# A nanobody against a DUF4156 domain-containing protein

How can a few loops grip a surface that mixes acids, lysines, an aromatic ring and exposed backbone? Charges need suitable neighbours, and polar groups that give up water need new hydrogen-bond partners. This is the problem posed by a site on a DUF4156 domain-containing protein from Gammaproteobacteria.

Target sequence: MKKIIAGLALTLITSVSYAETFSCTTYSDGKAAEEKQKVNASKKAVAESKAASRLKKAGVKFDYVDCK

Starting nanobody (VHH): QVQLVESGGGLVQAGGSLRLSCAASGRTDSIYANGWFRQAPGKEREFVAAIAWISDTTYYADSVKGRFTISRDNAKNTVYLQMNSLKPEDTAVYYCAAGTRRGGRLTVANTYDYWGQGTQVTVSS

Predicted complex (target, then binder):
């Protein structure tokens, strides 16, 4: 039998974990804060959760964050 | 699409309490804020209370501060308005609202793109 097993090289089962740096804007009472947070996360929703958590711990009043 | 259904309205004597519920269904993961508004006969719809989902920041109209409390139960996709020390001036149809677009003030009706059918609250003297 020829080297059919060589075709298994594509079974690399590494979960590719990547993070981007998101720029997160804080909104309160319809106004965007001038200072933005930089947050490393795998996707927008995770970045927004992290940014919101930091604001809560700091006691900052805000409505929501929007990360890009 | 989001659907909102209010419940809990009714007739109550002044000084009494009611708890309104607003059950959300459909694309509820897109909701970032909820509001309660009310409209008495012959009057414009007015803001009552709002809550931002991620921050839990709340807003209240001055006329209800200290008497009304907005809250939510994430597991049930339900927002509540606890109304205490009710006055005849609180008589109105109460509307639940949901906002799915960011950038607006939570105290203004134009911020909200989904609305319930309303539930009547009547406070007798």
């Amino acid at each position: 039998m020829k080297k059919i097993i060589a075709g298994l090289a594509l079974t690399l089962i590494t979960s590719v974990s990547y993070a981007e740096t998101f720029s997160c804007t804080t909104y309160s009472d319809g106004k965007a804060a001038e200072e933005k947070q930089k947050v490393n996360a795998s996707k927008k929703a995770v970045a927004e959760s992290k940014a919101a958590s930091r604001l809560k711990k700091a006691g900052v009043k805000f409505d929501y964050v929007d990360c890009k | 699409q989001v659907q909102l259904v209010e419940s809990g309205g009714g007739l109550v004597q002044a000084g009494g309490s009611l708890r309104l519920s607003c059950a959300a269904s459909g694309r509820t993961d897109s909701i970032y804020a909820n509001g309660w508004f009310r409209q008495a006969p012959g009057k414009e719809r007015e803001f009552v209370a709002a809550i931002a989902w991620i921050s839990d920041t709340t807003y209240y109209a001055d006329s209800v501060k200290g008497r009304f409390t907005i809250s939510r139960d994430n597991a049930k996709n339900t927002v509540y308005l606890q109304m205490n020390s009710l006055k005849p001036e609180d008589t109105a149809v109460y509307y639940c609202a949901a906002g799915t677009r960011r950038g607006g003030r939570l105290t203004v009706a134009n911020t909200y793109d989904y609305w319930g059918q309303g539930t009547q609250v009547t406070v007798s003297s």

Numbering is sequential along each chain, not by an antibody scheme. All structures and binding effects here are computed, not measured in a laboratory.

The site centres on the target strand running from D63 to D66, with K61 and F62 in the preceding loop, D29 in another loop, and K44, E48, A52 and K56 on a helical face. Every mutation is made in the binder, on the current lead, which is initially the starting nanobody.

## CDR2 and CDR3 along the strand

Is the S55->Y mutant predicted to be the better binder?

Result: No, it is predicted to be worse. In CDR2, S55 lies against target F62 and D63 and hydrogen-bonds to their backbone. With tyrosine, no reliable binding arrangement emerges, perhaps because the ring is too large to sit so close to the main chain.

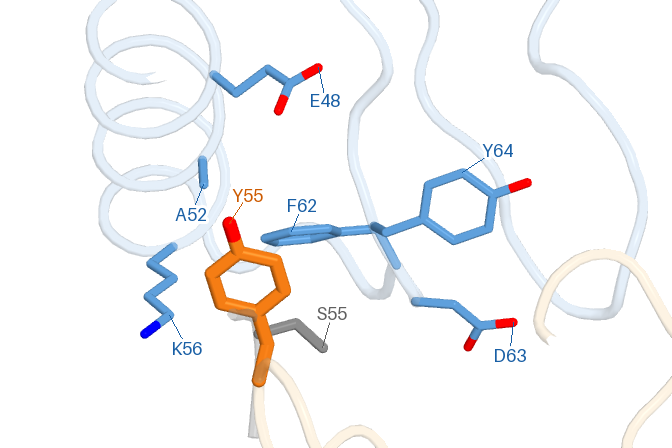
S55->Y near target K56, F62, D63 and Y64, with the old side chain gray, the new one orange and target residues blue. In every panel, a dashed line is a polar contact in that particular model; the text counts only contacts that most of the models share.

Does A52->G outperform the current lead in modelled binding?

Result: No, it underperforms. The binder's A52, also in CDR2, rests on target D63, whereas the glycine mutant cannot be placed with confidence. Removing the methyl group may both leave a gap and loosen the loop.

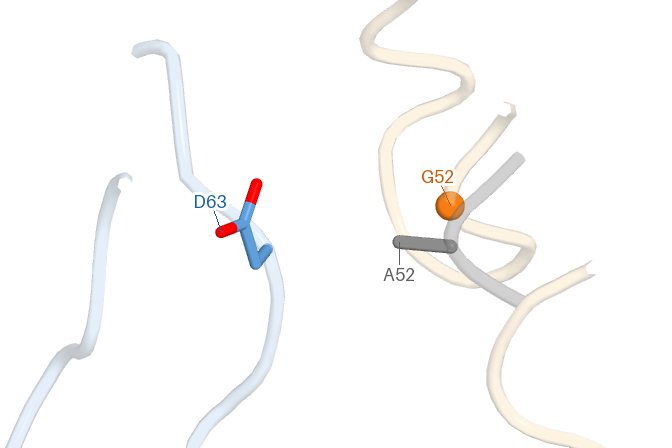
Binder A52->G beside target D63.

Is S55->R/G104->L expected to bind better, worse or the same?

Result: Much worse. In the lead, S55 bonds to the target's main chain, and G104 in CDR3 makes a backbone hydrogen bond to target Y64. The mutant's placement is uncertain. Either larger side chain could crowd a close approach, and their effects cannot be separated.

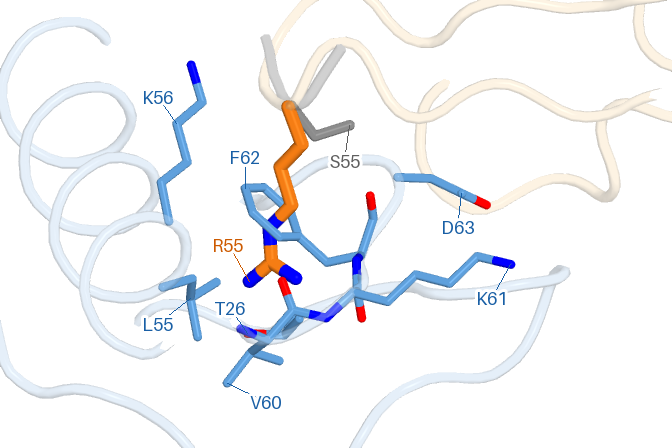
S55->R, laid onto the earlier design's pose, near target K56, K61, F62 and D63.

Is R102->K a favourable change for predicted binding?

Result: Yes, and it becomes the current lead. In CDR3, R102 forms salt bridges with target E48 and D66 but lies near the positive K44. Lysine keeps the E48 bridge, the packing on Y64 and a hydrogen bond to the V65 backbone, while simply resting against D66. Binder S55 stops packing on D63. The close approach to K44 disappears in this model, so reduced repulsion may contribute.

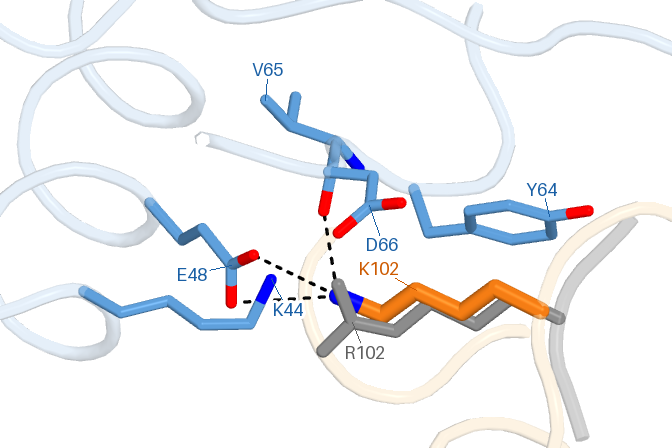
R102->K among target K44, E48, Y64, V65 and D66.

## CDR2 beside target F62 and D63

Is S55->D predicted to improve on the current lead?

Result: No, it is predicted to be far worse. Serine's hydrogen bonds to the F62 and D63 backbone give way to an unresolved binding mode. Aspartate has no hydroxyl to donate a bond, and it would bring negative charge close to target D63.

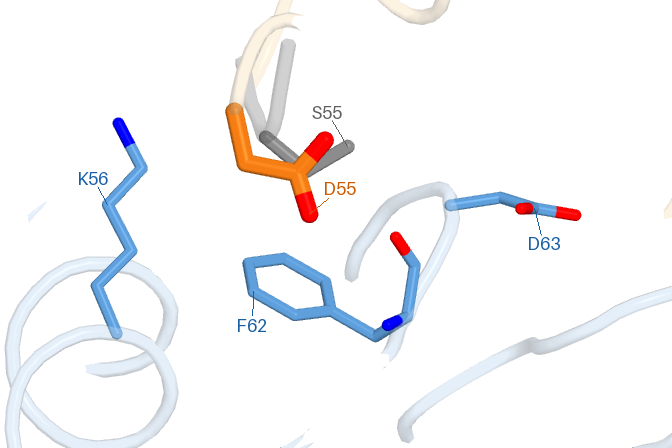
S55->D, laid onto the earlier design's pose, near target K56, F62 and D63.

Does the S55->L mutant outperform the current lead in the prediction?

Result: No, it falls far short. Serine both touches target F62 and bonds to its backbone, but leucine yields no trustworthy complex. A bulky hydrocarbon probably suits this spot poorly because it cannot satisfy polar backbone groups.

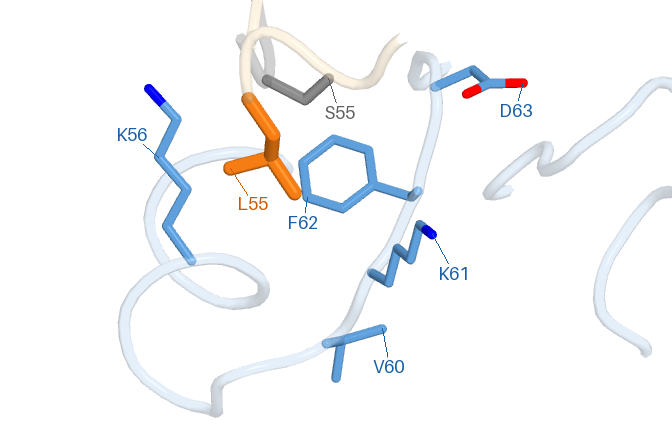
S55->L near target K56, V60, K61, F62 and D63.

Is modelled binding better, worse or unchanged with S55->N?

Result: Far worse. Asparagine still lies against target F62 and bonds to its backbone, but loses serine's bond to D63. Polarity alone seems insufficient, and the larger amide may not reproduce the hydroxyl's geometry.

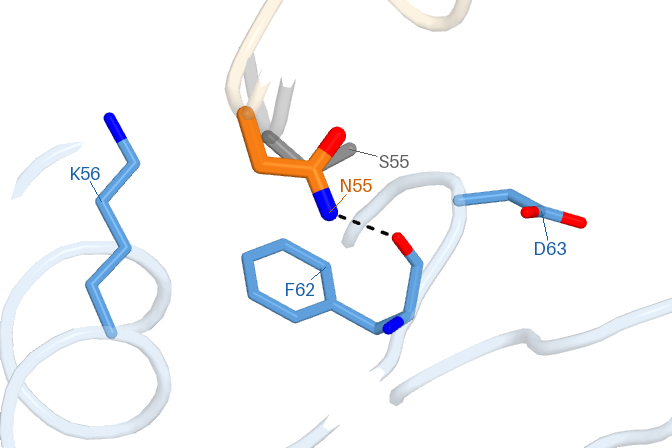
S55->N beside target K56, F62 and D63.

Is T57->K/Y59->E expected to favour binding?

Result: No, the pair is unfavourable. In CDR2, T57 touches target K61 and bonds to the F62 backbone, while Y59 packs against and hydrogen-bonds to D63. These contacts give way to salt bridges from K57 to target D29 and D63, but E59 sits near those same acids. Elsewhere, binder D56 pairs with target K56, I54 and S55 gain packing, and G103 loses its backbone bond to Y64. Repulsion and lost hydrogen bonds plausibly outweigh the gains, though neither mutation is tested alone.

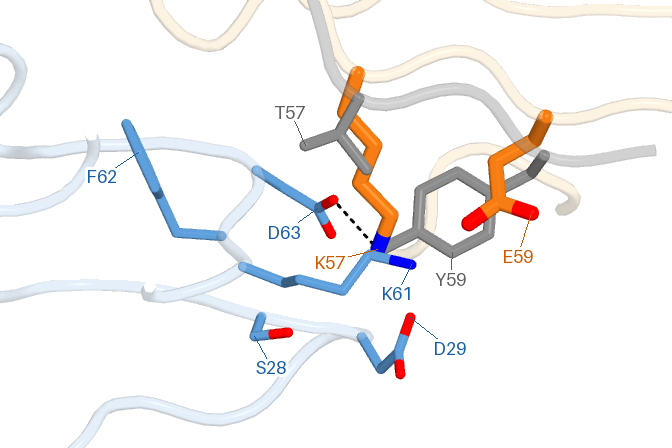
T57->K/Y59->E near target D29, K61, F62 and D63.

Is the S55->D/G104->S mutant predicted to be the better binder?

Result: No, it is predicted to be much worse. The lead bonds to target F62 and D63 through S55 and to Y64 through G104, while the mutant has no dependable pose. S55->D is already very damaging alone, so this says little about serine at 104.

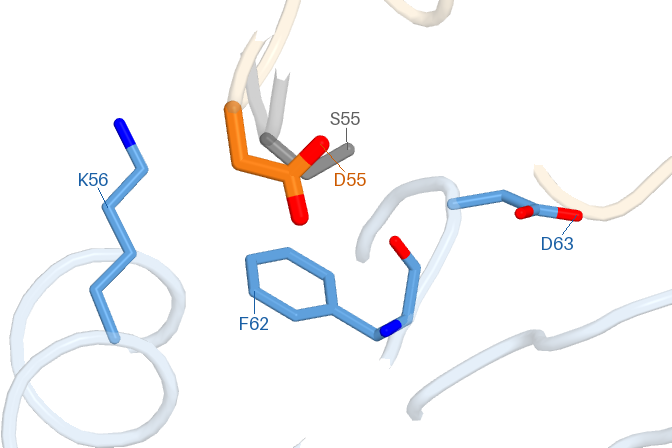
S55->D, laid onto the earlier design's pose, beside target K56, F62 and D63.

## The strand around target Y64

Does Y32->K outperform the current lead in computed binding?

Result: Yes, it outperforms and is carried forward. This CDR1 position leans on target Y64 as either tyrosine or lysine, whose long chain can lie along a ring. Binder K102 gains a salt bridge to D66, although it is now near K44. S55 loses its bond to the D63 backbone, and G103 its bond to Y64. Added positive charge may suit the site's acids, but these mixed changes do not clearly explain the gain.

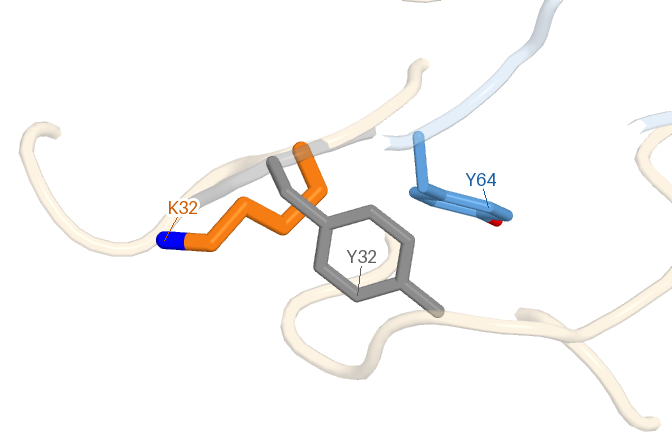
Y32->K beside target Y64.

Should G103->W bind better, worse or the same, according to the model?

Result: Worse. G103 in CDR3 only grazes target Y27, G30 and Y64, and tryptophan merely brushes Y64. Its neighbours lose contacts: K102 no longer packs on V65 or bonds to its backbone, and G104 loses its bond to Y64. The large ring appears to disturb the loop while adding little.

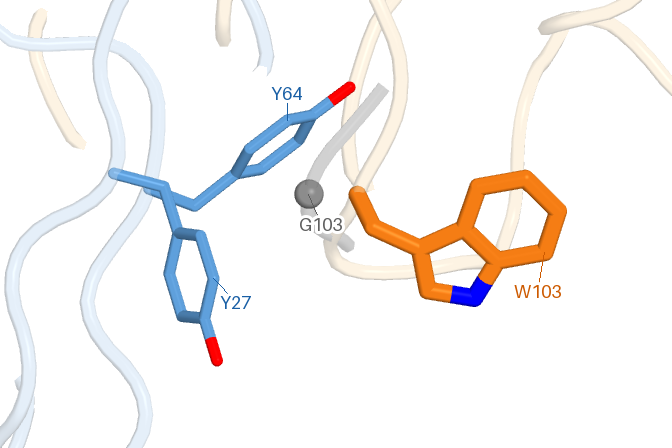
G103->W near target Y27 and Y64.

Is S55->A a favourable mutation in the prediction?

Result: No, it is strongly unfavourable. Alanine touches target F62 and D63 but lacks serine's hydrogen bond to the F62 backbone. Binder I54 also leaves target A52, and G104 loses its bond to Y64. Since even a small replacement fares badly, the position probably needs the hydroxyl as well as compactness.

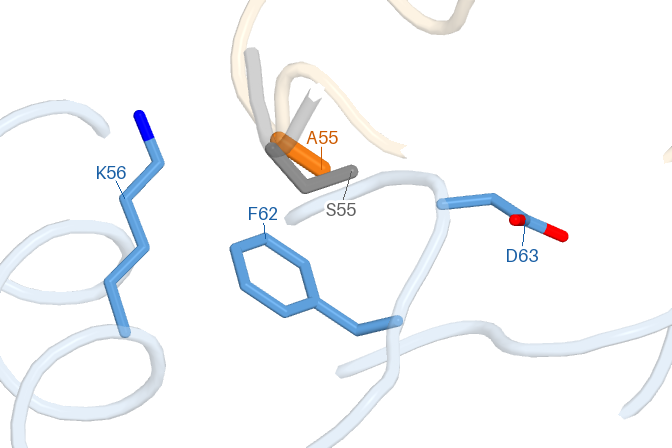
S55->A beside target K56, F62 and D63.

## CDR1, CDR3 and the helical face

Is K102->Y/R105->K predicted to bind better than the current lead?

Result: Yes, it is predicted to be better, and both mutations are kept. Y102 gives up lysine's salt bridges to target E48 and D66 and its bond to the V65 backbone. Instead it hydrogen-bonds to E48 and spreads over Y27, E48, Y64, V65 and D66, bringing no charge near K44. In the same loop, K105 still touches target D29 but lacks arginine's salt bridge. Binder S55 regains its packing and backbone bond with D63. A neutral ring may suit the mixed charges around 102, but the gain belongs to the pair.

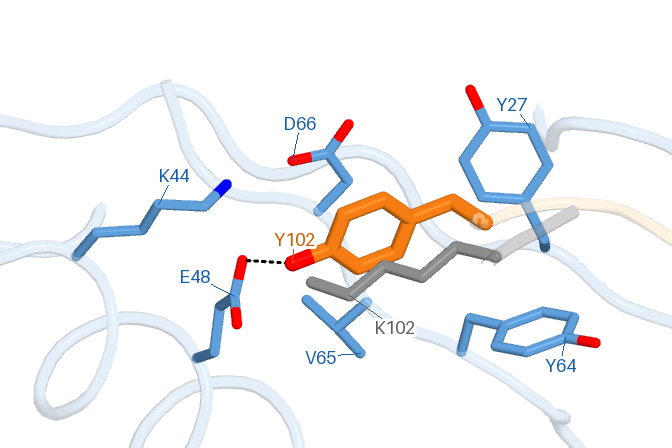
K102->Y among target Y27, K44, E48, Y64, V65 and D66.

Does the N34->M mutant outperform the current lead in predicted binding?

Result: Yes, and it takes over as lead. Neither side chain at this CDR1 position makes lasting contact with the target. S55 loses its contacts with D63, and binder D56 loses a salt bridge to target K56. The contacts do not explain the improvement, though methionine might support the loops from within the nanobody.

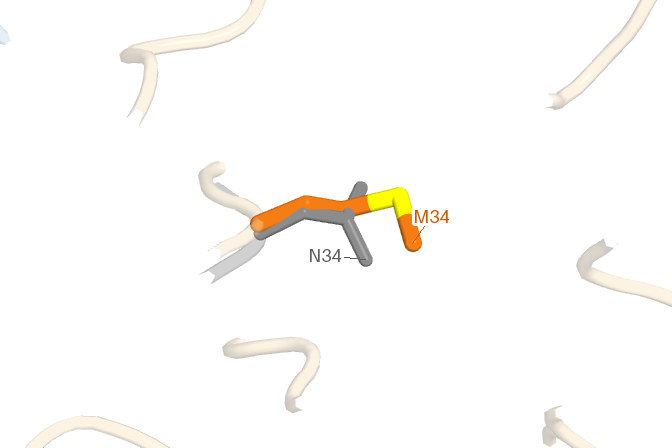
N34->M, with no target residue close enough to be drawn.

Is R101->K/Y102->R expected to be better, worse or the same?

Result: Worse. CDR3 position 101 only skims target Y64 with either side chain. At 102, arginine replaces tyrosine's hydrogen bond to E48 with salt bridges to E48 and D66 and a bond to the V65 backbone, but puts positive charge beside K44. That repulsion may matter, although this pair cannot establish it.

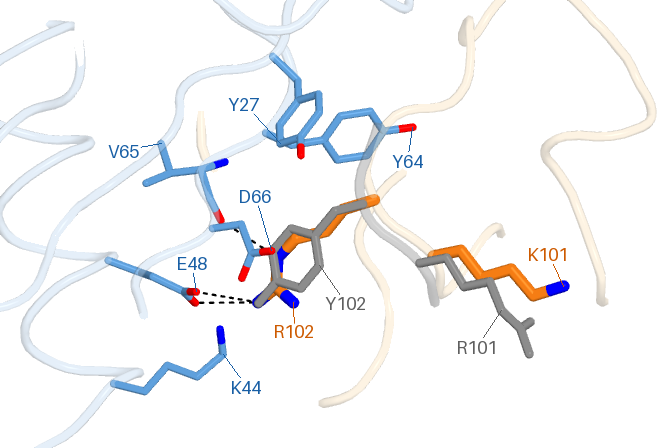
R101->K/Y102->R near target K44, E48, Y64, V65 and D66.

Is S55->K/Y102->R favourable for modelled binding?

Result: No, it is highly unfavourable. The lead's S55 bonds to the target F62 backbone and its Y102 to E48, whereas the mutant has no well-defined placement. The large drop resembles those of other S55 replacements, but both mutations may contribute.

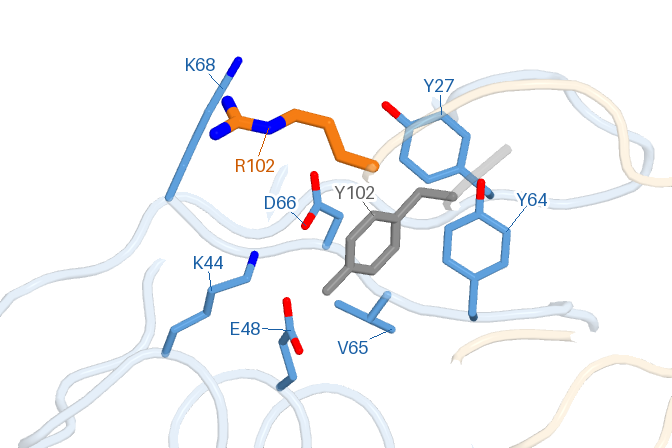
Y102->R near target K44, E48, Y64, V65 and D66.

Is the K32->I/L106->V mutant predicted to be the better binder?

Result: No, it is predicted to be far worse. K32 reaches target Y64, but I32 makes no steady contact. In CDR3, L106 covers D63 and Y64, while V106 reaches only Y64. The nanobody shifts: I54 leaves target E48, A52 and K56 for K61 and F62, and S55 gains a hydrogen bond to D63. The shorter side chains may fail to brace the original pose, though their shares are unknown.

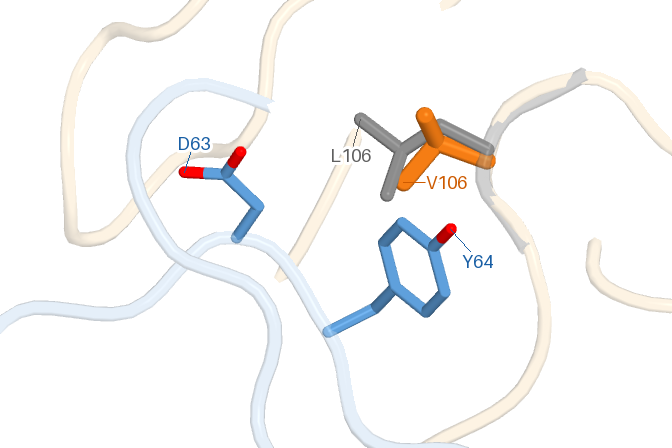
L106->V near target D63 and Y64, with the old binder laid onto the new pose.

Does Y102->R alone outperform the current lead in the model?

Result: No, it underperforms. Arginine trades tyrosine's hydrogen bond to target E48 for a salt bridge, packs on Y64 and D66, and bonds to the V65 backbone. However, it again lies near K44, and binder I54 loses contact with E48. This mutant isolates a preference for tyrosine over arginine, plausibly because tyrosine engages E48 without repelling K44.

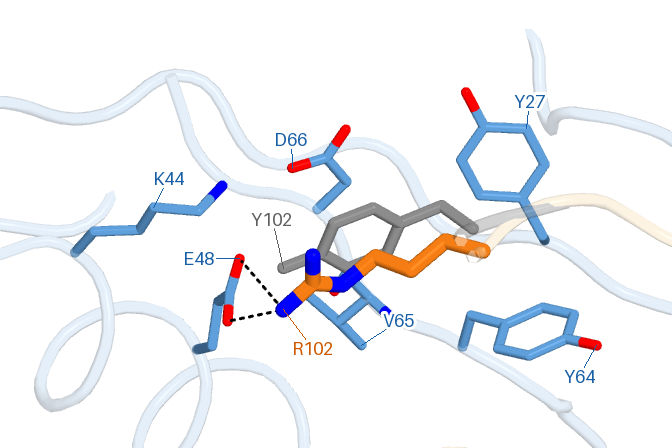
Y102->R among target Y27, K44, E48, Y64, V65 and D66.

## The whole interface

The best design carries Y32->K/N34->M/R102->Y/R105->K relative to the start. It is predicted to bind far better, with a confidently modelled interface.

Final sequence: QVQLVESGGGLVQAGGSLRLSCAASGRTDSIKAMGWFRQAPGKEREFVAAIAWISDTTYYADSVKGRFTISRDNAKNTVYLQMNSLKPEDTAVYYCAAGTRYGGKLTVANTYDYWGQGTQVTVSS

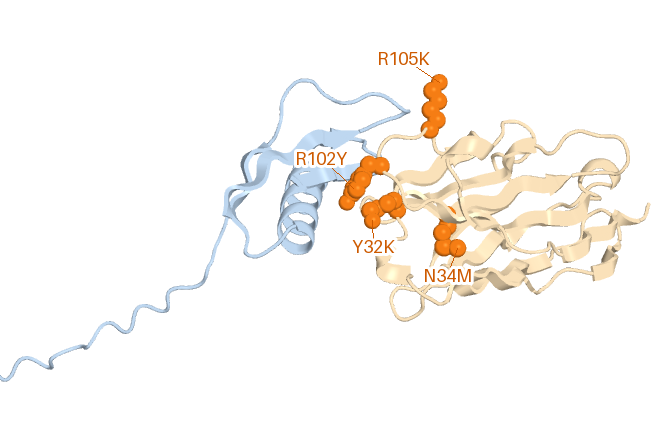
The final complex, with the target pale blue, the binder pale orange and side chains that differ from the start as orange spheres.

The predictions favour a CDR2 that fits closely against the target's main chain. Binder position 55 wants serine's small hydroxyl beside F62, since every mutant replacing it fares worse. Binder A52 supplies a methyl against D63, T57 and Y59 provide hydrogen bonds and packing along K61 to D63, and I54 reaches the helix.

At binder position 102, they favour tyrosine, a neutral ring that can bond to E48 and cover V65 and D66. Around target Y64, they favour lysine at 32, glycines at 103 and 104, and leucine at 106, although the evidence for 104 and 106 comes only from paired mutations. Methionine is preferred at 34 for unclear reasons, and K105 beside target D29 has no separately established benefit.

The models argue against bulk at 103, arginine near target K44, acidic side chains facing D29 and D63, and sacrificing bonds to the target's backbone merely to add salt bridges.